The site on thioredoxin from Methanohalophilus posed a mixed chemical problem. Much of it lay in loops, where a binder had to cover a tryptophan and several aliphatic side chains, satisfy backbone hydrogen-bonding groups, and accommodate the positive charge of nearby lysines. All structures and binding changes described here were computed predictions, not experimental observations.

Target sequence: MSTSEPVTEAINTNLYKVNSLAFEQEVVKAETPVVVDCFAKWCAPCKKMAPMFEEVAAEYENQVKFVIIDLDKSKDIAKQYHVVGIPTLLLFDRGEVKEKLVGNTTKDKLKASIEEVFKIKSE

Starting minibinder, 82 residues: QYVIFKVKDKSKAKEFVKLFKIAFGAPSNGEEPTADSDGIIYIPESYYESDELSDEEAKEAFVEYIKDWGEFKDIFDLEYLQ

Folding the sequences together gives this model.
Amino acid sequence: MSTSEPVTEAINTNLYKVNSLAFEQEVVKAETPVVVDCFAKWCAPCKKMAPMFEEVAAEYENQVKFVIIDLDKSKDIAKQYHVVGIPTLLLFDRGEVKEKLVGNTTKDKLKASIEEVFKIKSE
Amino acid sequence: QYVIFKVKDKSKAKEFVKLFKIAFGAPSNGEEPTADSDGIIYIPESYYESDELSDEEAKEAFVEYIKDWGEFKDIFDLEYLQ
Repeated sequence: MSTSEPVTEAINTNLYKVNSLAFEQEVVKAETPVVVDCFAKWCAPCKKMAPMFEEVAAEYENQVKFVIIDLDKSKDIAKQYHVVGIPTLLLFDRGEVKEKLVGNTTKDKLKASIEEVFKIKSE
Repeated sequence: QYVIFKVKDKSKAKEFVKLFKIAFGAPSNGEEPTADSDGIIYIPESYYESDELSDEEAKEAFVEYIKDWGEFKDIFDLEYLQ
């Protein structure tokens, strides 16, 4: 079912793993801002960043949706959004990418970007 | 202990290393890629790991990603050596 159907998997508080087919509904058509973590299973820096991403996701519950997507399985998404390096965070608002953060980042830098770009505060 | 590439135009080797570090961050052990004067790029194997893939599968996926490194592949024209 994974390759021919939209798949959305809740993996932690306010954190969802999607395939390419689910990306439109879960990210582009989302009614809240979305932060997308683009990763690959082999990517060591991605694994290093993952715990921080989970922590931030929980802090913005009900304000910002957090999504992860495996670019080895979703090369169409990588091409569509010009994602070259991983990890890359895409900050979506109303179906449009407002900011792209390439490479590892820190919790403080990510939260600052979220609040500046989306004009919100964590709660 | 390295994935090794050669940049065809060796004058671009330092730029490759700079862009790679920006794009992929730093691995947990802090070892960074380097370039020598012949355009040989040494990428620490610590840039890839997986709980789900064997070491060889993770290396292969990493090598394939870098060989087809998006919009940069035509700029650097990499040859995979090992």

At the outset, binder Tyr48, Ala61, Phe62 and Tyr65 gathered around target Trp42, while binder Tyr65, Trp69, Glu71 and Phe72 met target Val84. Binder Ala23 and Phe24 lay along target Gly85 and Ile86, and an acidic binder loop faced target Lys41 and Lys47. Each step made substitutions in the parent, meaning the best binder up to that point, and was judged against it.

Step 1 changed tyrosine 48 to phenylalanine, tyrosine 65 to glycine and phenylalanine 72 to tyrosine. Both tyrosines had touched target Trp42, and Tyr65 and Phe72 had touched target Val84, with Tyr65 also hydrogen-bonding to its backbone. The variant ranked worse and was dropped. It could not be placed reliably on the target. Glycine was the likeliest cause, since it removed a central ring and tends to destabilize helices, but it was not tested alone.

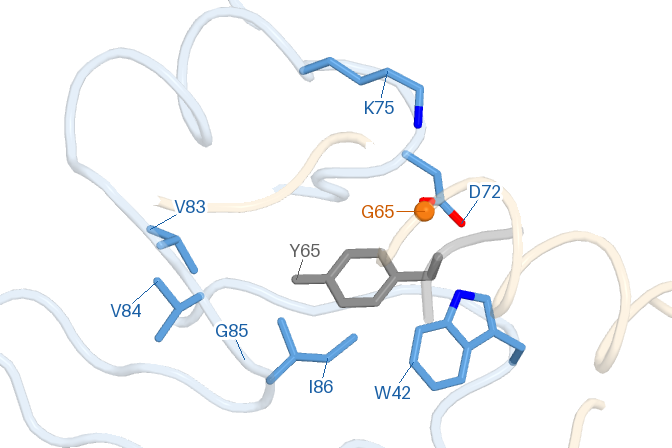
Tyrosine 65 to glycine near target Trp42 and Val84, with the old side chain gray, the new residue orange and target residues blue. Here and below, any dashes link polar atoms that lie close in one sampled model; the text goes by what most predictions agree on, which may be fewer bonds.

Step 2 combined alanine 23 to methionine, phenylalanine 24 to glutamine and glutamate 52 to aspartate. Ala23 had shared a backbone hydrogen bond with target Ile86, Phe24 had covered target Gly85 and Ile86, and Glu52 had paired with target Lys41. The set was predicted to be neutral, so the parent stayed. Met23 lay against target Val84 and Gly85 without the hydrogen bond, and Gln24 and Asp52 made only marginal contact. Gains, including a salt bridge from binder Glu64 to target Lys75, may have offset the losses.

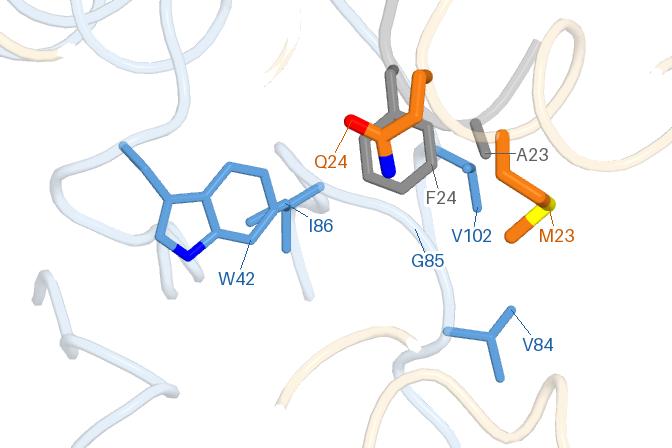
Phenylalanine 24 to glutamine and alanine 23 to methionine, beside target Trp42, Val84, Gly85 and Ile86.

Step 3 changed tyrosine 48 to asparagine, replacing a loop ring that rested on target Trp42. The variant ranked about level with the parent and was not adopted. Asn48 still reached the tryptophan, suggesting that this position did not require an aromatic side chain.

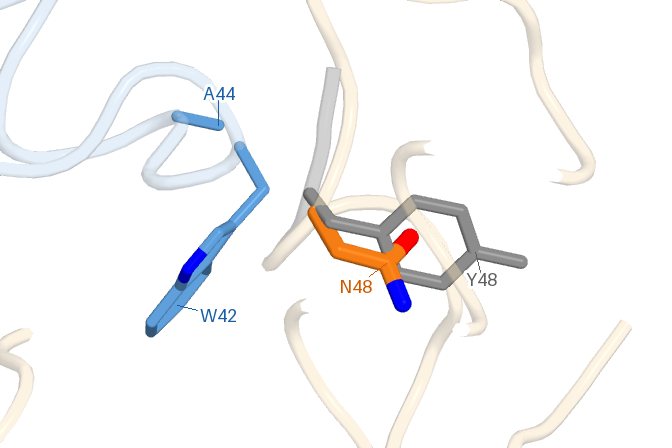
Tyrosine 48 to asparagine, with target Trp42 and Ala44.

Step 4 took alanine 23 to leucine in the first helix and phenylalanine 72 to leucine in the third. The alanine had offered only its backbone bond to target Ile86, and the phenylalanine had leaned on target Val84. The modelled interface improved, and this became the parent. Both contacts survived, Leu23 added packing against target Gly85, and binder Leu53 reached target Lys41. Covering the backbone that a glycine leaves exposed plausibly helped, though the two leucines' contributions could not be separated.

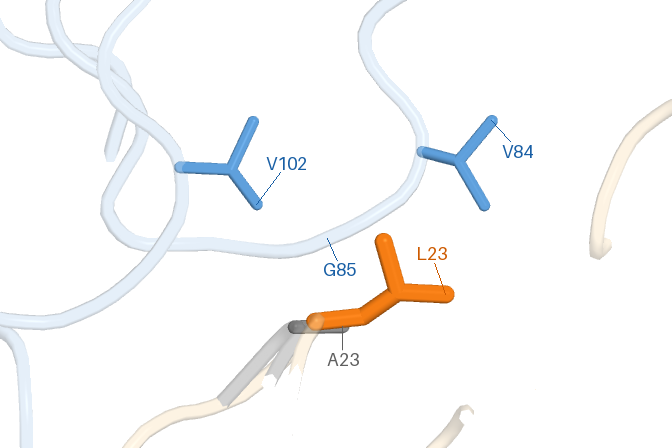
Alanine 23 to leucine, with target Val84, Gly85 and Val102.

Step 5 changed alanine 58 to arginine, glutamate 71 to tyrosine and leucine 72 back to phenylalanine. Ala58 had touched target Trp42 and Leu72 target Val84, while Glu71 had no consistent partner. The combination was predicted to be deleterious and was discarded. Phe72 still met the valine, but Arg58 and Tyr71 only grazed the target, and binder Asp51 lost its salt bridge to target Lys47. The added bulk apparently bought little packing.

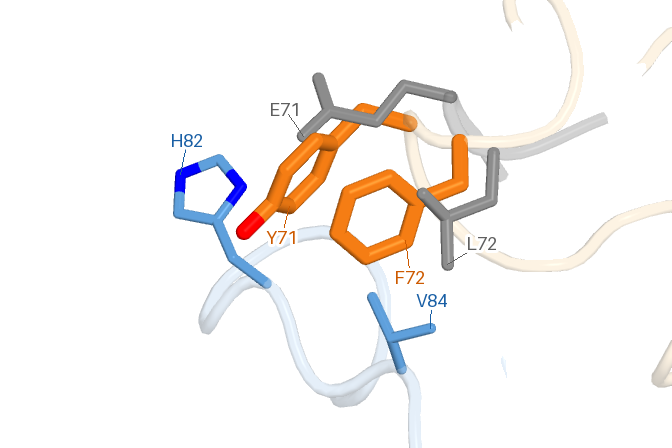
Leucine 72 to phenylalanine and glutamate 71 to tyrosine, near target His82 and Val84.

Step 6 brought together leucine 23 to isoleucine, alanine 26 to leucine and tyrosine 47 to tryptophan. Leu23 had engaged target Gly85 and Ile86, Ala26 had brushed target Asn104, and Tyr47 had made a backbone bond with target Ala44. The variant ranked far worse, leaving the parent in place. No dependable binding arrangement emerged. Isoleucine's branch next to the backbone, or crowding by either enlarged loop residue, could have been responsible.

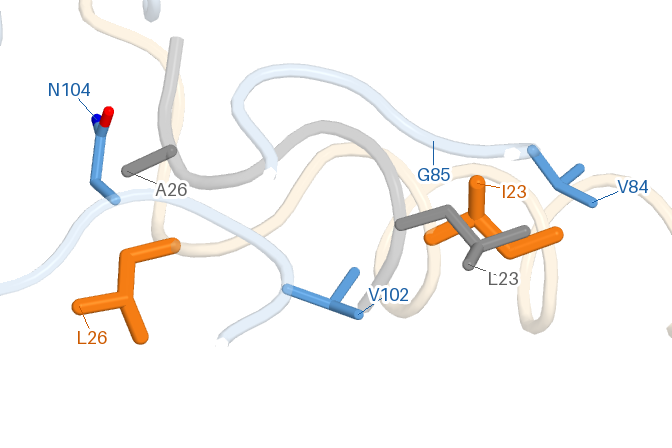
Leucine 23 to isoleucine and alanine 26 to leucine, with target Val84, Gly85 and Asn104.

Step 7 changed tryptophan 69 to valine in the second helix. The tryptophan had lain against target Val84 and hydrogen-bonded to its backbone. This substitution was predicted to be beneficial and was carried forward. Val69 touched target Lys75 instead, binder Leu23 reached target Val84, and binder Glu52 and Glu64 formed salt bridges with target Lys47 and Lys75, respectively. The smaller residue seemingly let the binder settle differently, outweighing the lost hydrogen bond and other losses at target Ala44 and Lys41.

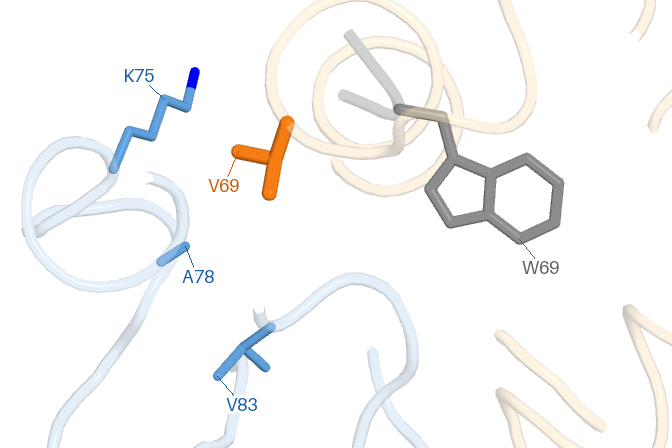
Tryptophan 69 to valine near target Lys75, Ala78 and Val83, with the old binder superimposed on the new pose.

Step 8 changed tyrosine 65 to phenylalanine. The tyrosine had contacted target Trp42, Val84 and Ile86 and hydrogen-bonded to the valine's backbone. The substitution was predicted to be tolerated, without gain, and the parent was retained. Phe65 lost that bond but kept the packing and added target Leu71, which suggested that the ring mattered more than its hydroxyl.

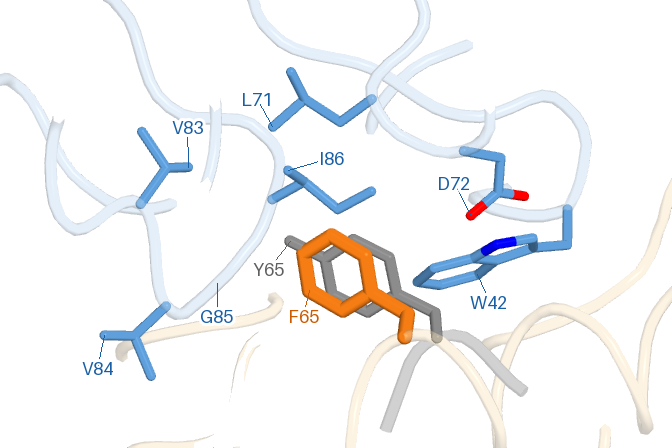
Tyrosine 65 to phenylalanine among target Trp42, Leu71, Val84 and Ile86.

Step 9 turned glycine 25 to serine, at a loop position that had only skimmed target Asn104. The design ranked better and became the parent. Ser25 rested against target Pro45 and hydrogen-bonded to the backbone of target Asn104, while binder Glu71 gained a hydrogen bond to target His82. A small polar residue probably suited this spot because it could fill space and satisfy a backbone group at once.

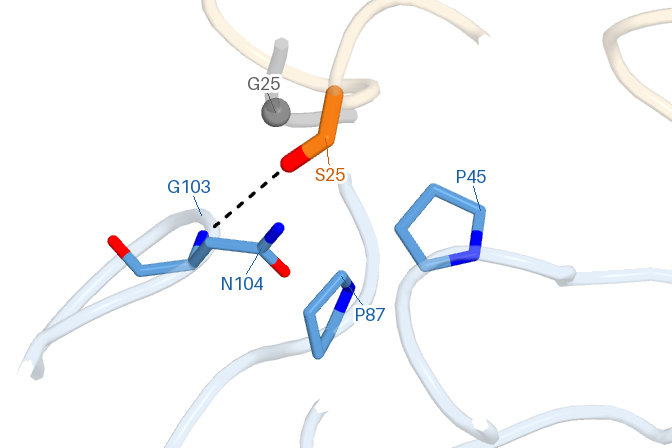
Glycine 25 to serine, with target Pro45, Pro87, Gly103 and Asn104.

Step 10 changed serine 25 to tryptophan, glutamate 49 to methionine and aspartate 68 to tyrosine. Ser25 had linked target Pro45 and Asn104, Glu49 had lightly contacted target Trp42 and Ala44, and Asp68 had formed a salt bridge with target Lys75. The modelled interface deteriorated sharply, and none was kept. Trp25 spread over target Pro45, Gly103 and Asn104, Tyr68 lay against target Lys75 and Lys79, and Met49 remained peripheral. The added packing apparently could not replace the lost hydrogen bond and charge pair.

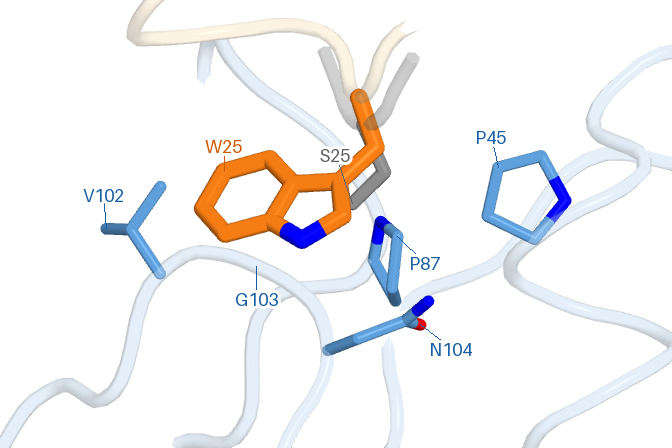
Serine 25 to tryptophan, with target Pro45, Gly103 and Asn104.

Step 11 changed phenylalanine 24 to methionine, where the ring had spanned target Trp42, Gly85 and Ile86. The variant ranked worse, so Phe24 stayed. Met24 no longer covered the isoleucine, and binder Leu23 lost its backbone bond to that same residue. The rigid ring may have both filled the space and held the neighbouring backbone in position.

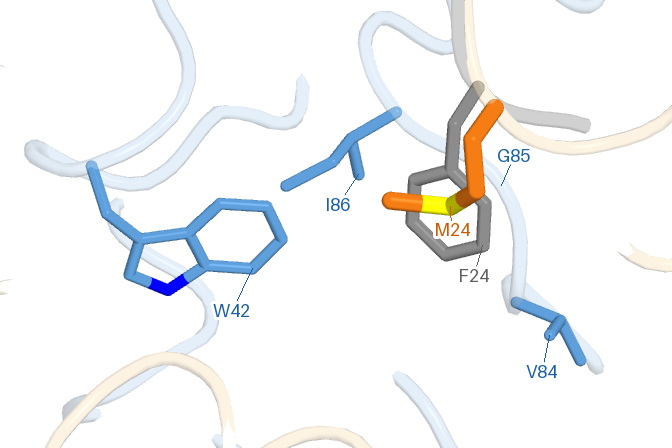
Phenylalanine 24 to methionine, beside target Trp42, Gly85 and Ile86.

Step 12 combined leucine 23 to isoleucine, glutamate 52 to histidine and phenylalanine 62 to glutamate. Leu23 had run along target Val84 to Ile86, Glu52 had touched target Lys41, and Phe62 had flanked target Trp42. The set was predicted to be severely damaging and was rejected. Its placement was too uncertain to assign contacts. Putting a charge against the tryptophan was a plausible cost, and Ile23 had now appeared in two such variants, though never alone.

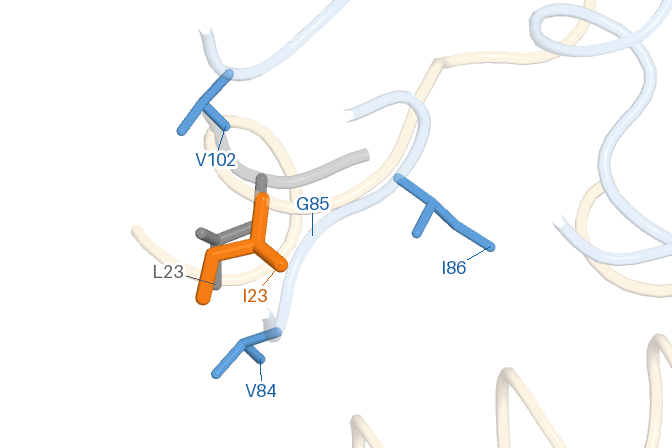
Leucine 23 to isoleucine near target Val84, Gly85 and Ile86, with the variant superimposed on the parent's pose.

Step 13 changed alanine 58 to glutamine, at a second-helix position in faint contact with target Trp42. The variant ranked far worse and was set aside. Gln58 hardly engaged the tryptophan either, but binder Phe24 lost target Trp42, binder Ser25 lost its hydrogen bond, and binder Tyr65 lost target Leu71. Local contacts did not explain the penalty. Together with the earlier arginine, it hinted that long side chains here disturbed the wider fit.

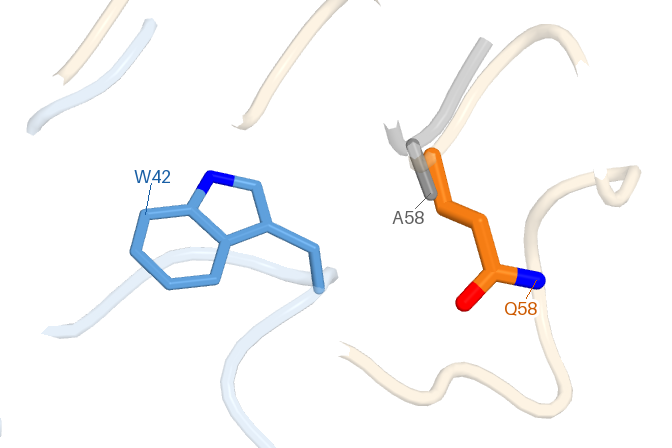
Alanine 58 to glutamine, next to target Trp42.

Step 14 changed leucine 23 to alanine, serine 25 to lysine and glutamate 52 to aspartate. Their respective target partners had been Val84 to Ile86, Pro45 and Asn104, and Lys41. The modelled interface deteriorated greatly, and the parent stood. Ala23 touched target Val84, Lys25 met target Gly103, and Asp52 paired with target Lys47. However, the hydrogen bonds to the backbone of target Ile86 and Asn104 were gone, which probably loosened this whole binder segment.

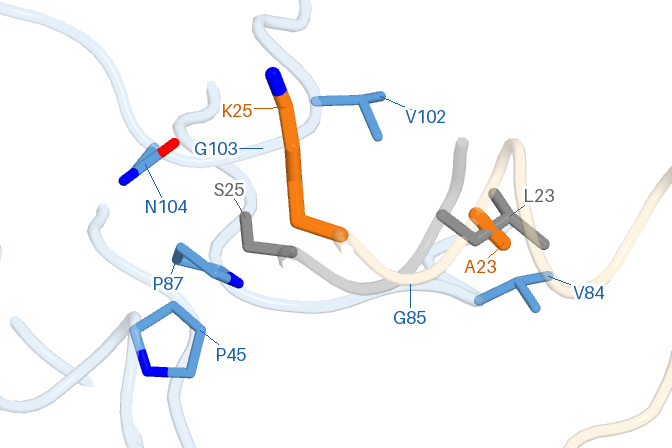
Leucine 23 to alanine and serine 25 to lysine, with target Pro45, Val84, Gly85, Gly103 and Asn104.

Step 15 changed glutamate 64 to aspartate, tyrosine 65 to phenylalanine and lysine 67 to leucine, all in the second helix. Glu64 had paired with target Lys75, Tyr65 had contacted target Trp42, Leu71 and Val84, and Lys67 had no lasting partner. The combination was predicted to be advantageous and became the parent. Phe65 kept the packing without the hydroxyl's hydrogen bond, Asp64 gave up the salt bridge, and Leu67 stayed off the target. The contacts did not account for the gain. Since Phe65 alone had been neutral in an earlier parent, an effect within the binder involving the other substitutions was possible.

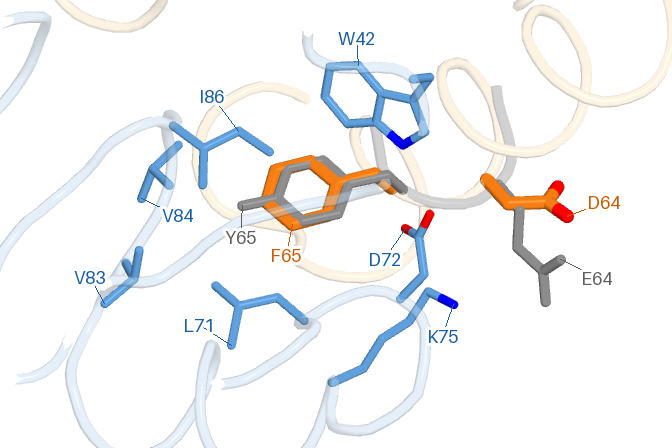
Tyrosine 65 to phenylalanine and glutamate 64 to aspartate, with target Trp42, Leu71, Lys75 and Val84.

Step 16 changed aspartate 68 to isoleucine. The aspartate had made a salt bridge with target Lys75 and, through its backbone, a hydrogen bond to target Lys79. The substitution was predicted to be strongly deleterious and was not kept. No trustworthy complex was obtained. As with the earlier tyrosine, removing the negative charge beside these lysines was the likely problem.

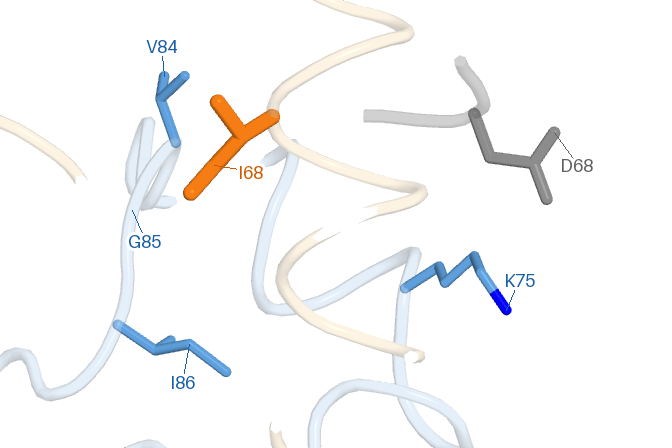
Aspartate 68 to isoleucine, with target Lys75 and Val84 and the variant superimposed on the parent's pose.

Step 17 took aspartate 64 to tyrosine, where the acid had only brushed target Lys75. The variant ranked worse, and Asp64 remained. Tyr64 lay against the lysine, while binder Asp68 lost both its packing and its salt bridge there. The ring seemed to have displaced a more valuable partner, a cost that new loop contacts elsewhere did not repay.

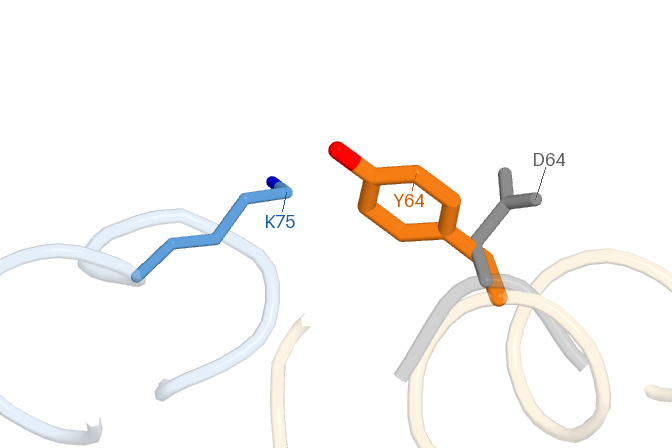
Aspartate 64 to tyrosine, beside target Lys75.

The best design was the one from step 15, which ranked far better than the start and had a confidently predicted interface. It carried alanine 23 to leucine, glycine 25 to serine, glutamate 64 to aspartate, tyrosine 65 to phenylalanine, lysine 67 to leucine, tryptophan 69 to valine and phenylalanine 72 to leucine.

Final sequence: QYVIFKVKDKSKAKEFVKLFKILFSAPSNGEEPTADSDGIIYIPESYYESDELSDEEAKEAFVDFILDVGELKDIFDLEYLQ

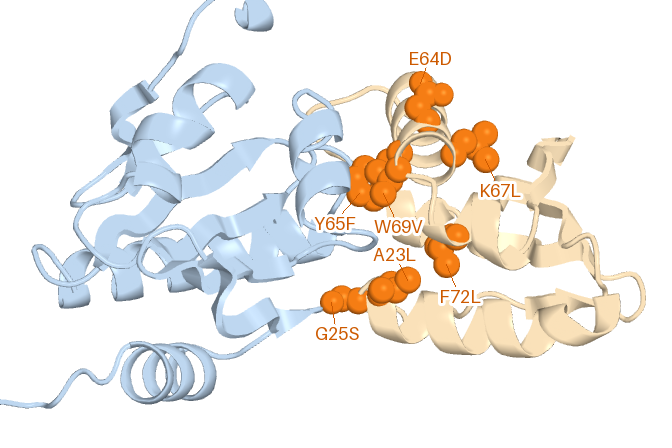
The final complex, with the target pale blue, the binder pale orange and side chains that differ from the start as orange spheres.

Overall, the predictions favored a nonpolar centre anchored by hydrogen bonds to the target's backbone. Binder Leu23 and Phe24 covered target Val84 to Ile86 while preserving the backbone bond there, and the small, polar Ser25 bonded to target Asn104. An aromatic ring at binder position 65, with or without a hydroxyl, bridged target Trp42 and Val84, supported by binder Ala61, Phe62 and Leu72. Valine was preferred to tryptophan at binder position 69, and position 48 tolerated asparagine. Among the charge pairs, binder Asp68 with target Lys75 had the clearest support, and binder Asp51 with target Lys47 was also present in the best design.

The predictions disfavored long side chains at binder position 58, methionine in place of the ring at 24, loss of the acid at 68, and a competing ring at 64. Isoleucine at 23, large residues at 25, glutamate at 62 and glycine at 65 also appeared only in poorer designs, but always alongside other substitutions, so those cautions were less certain.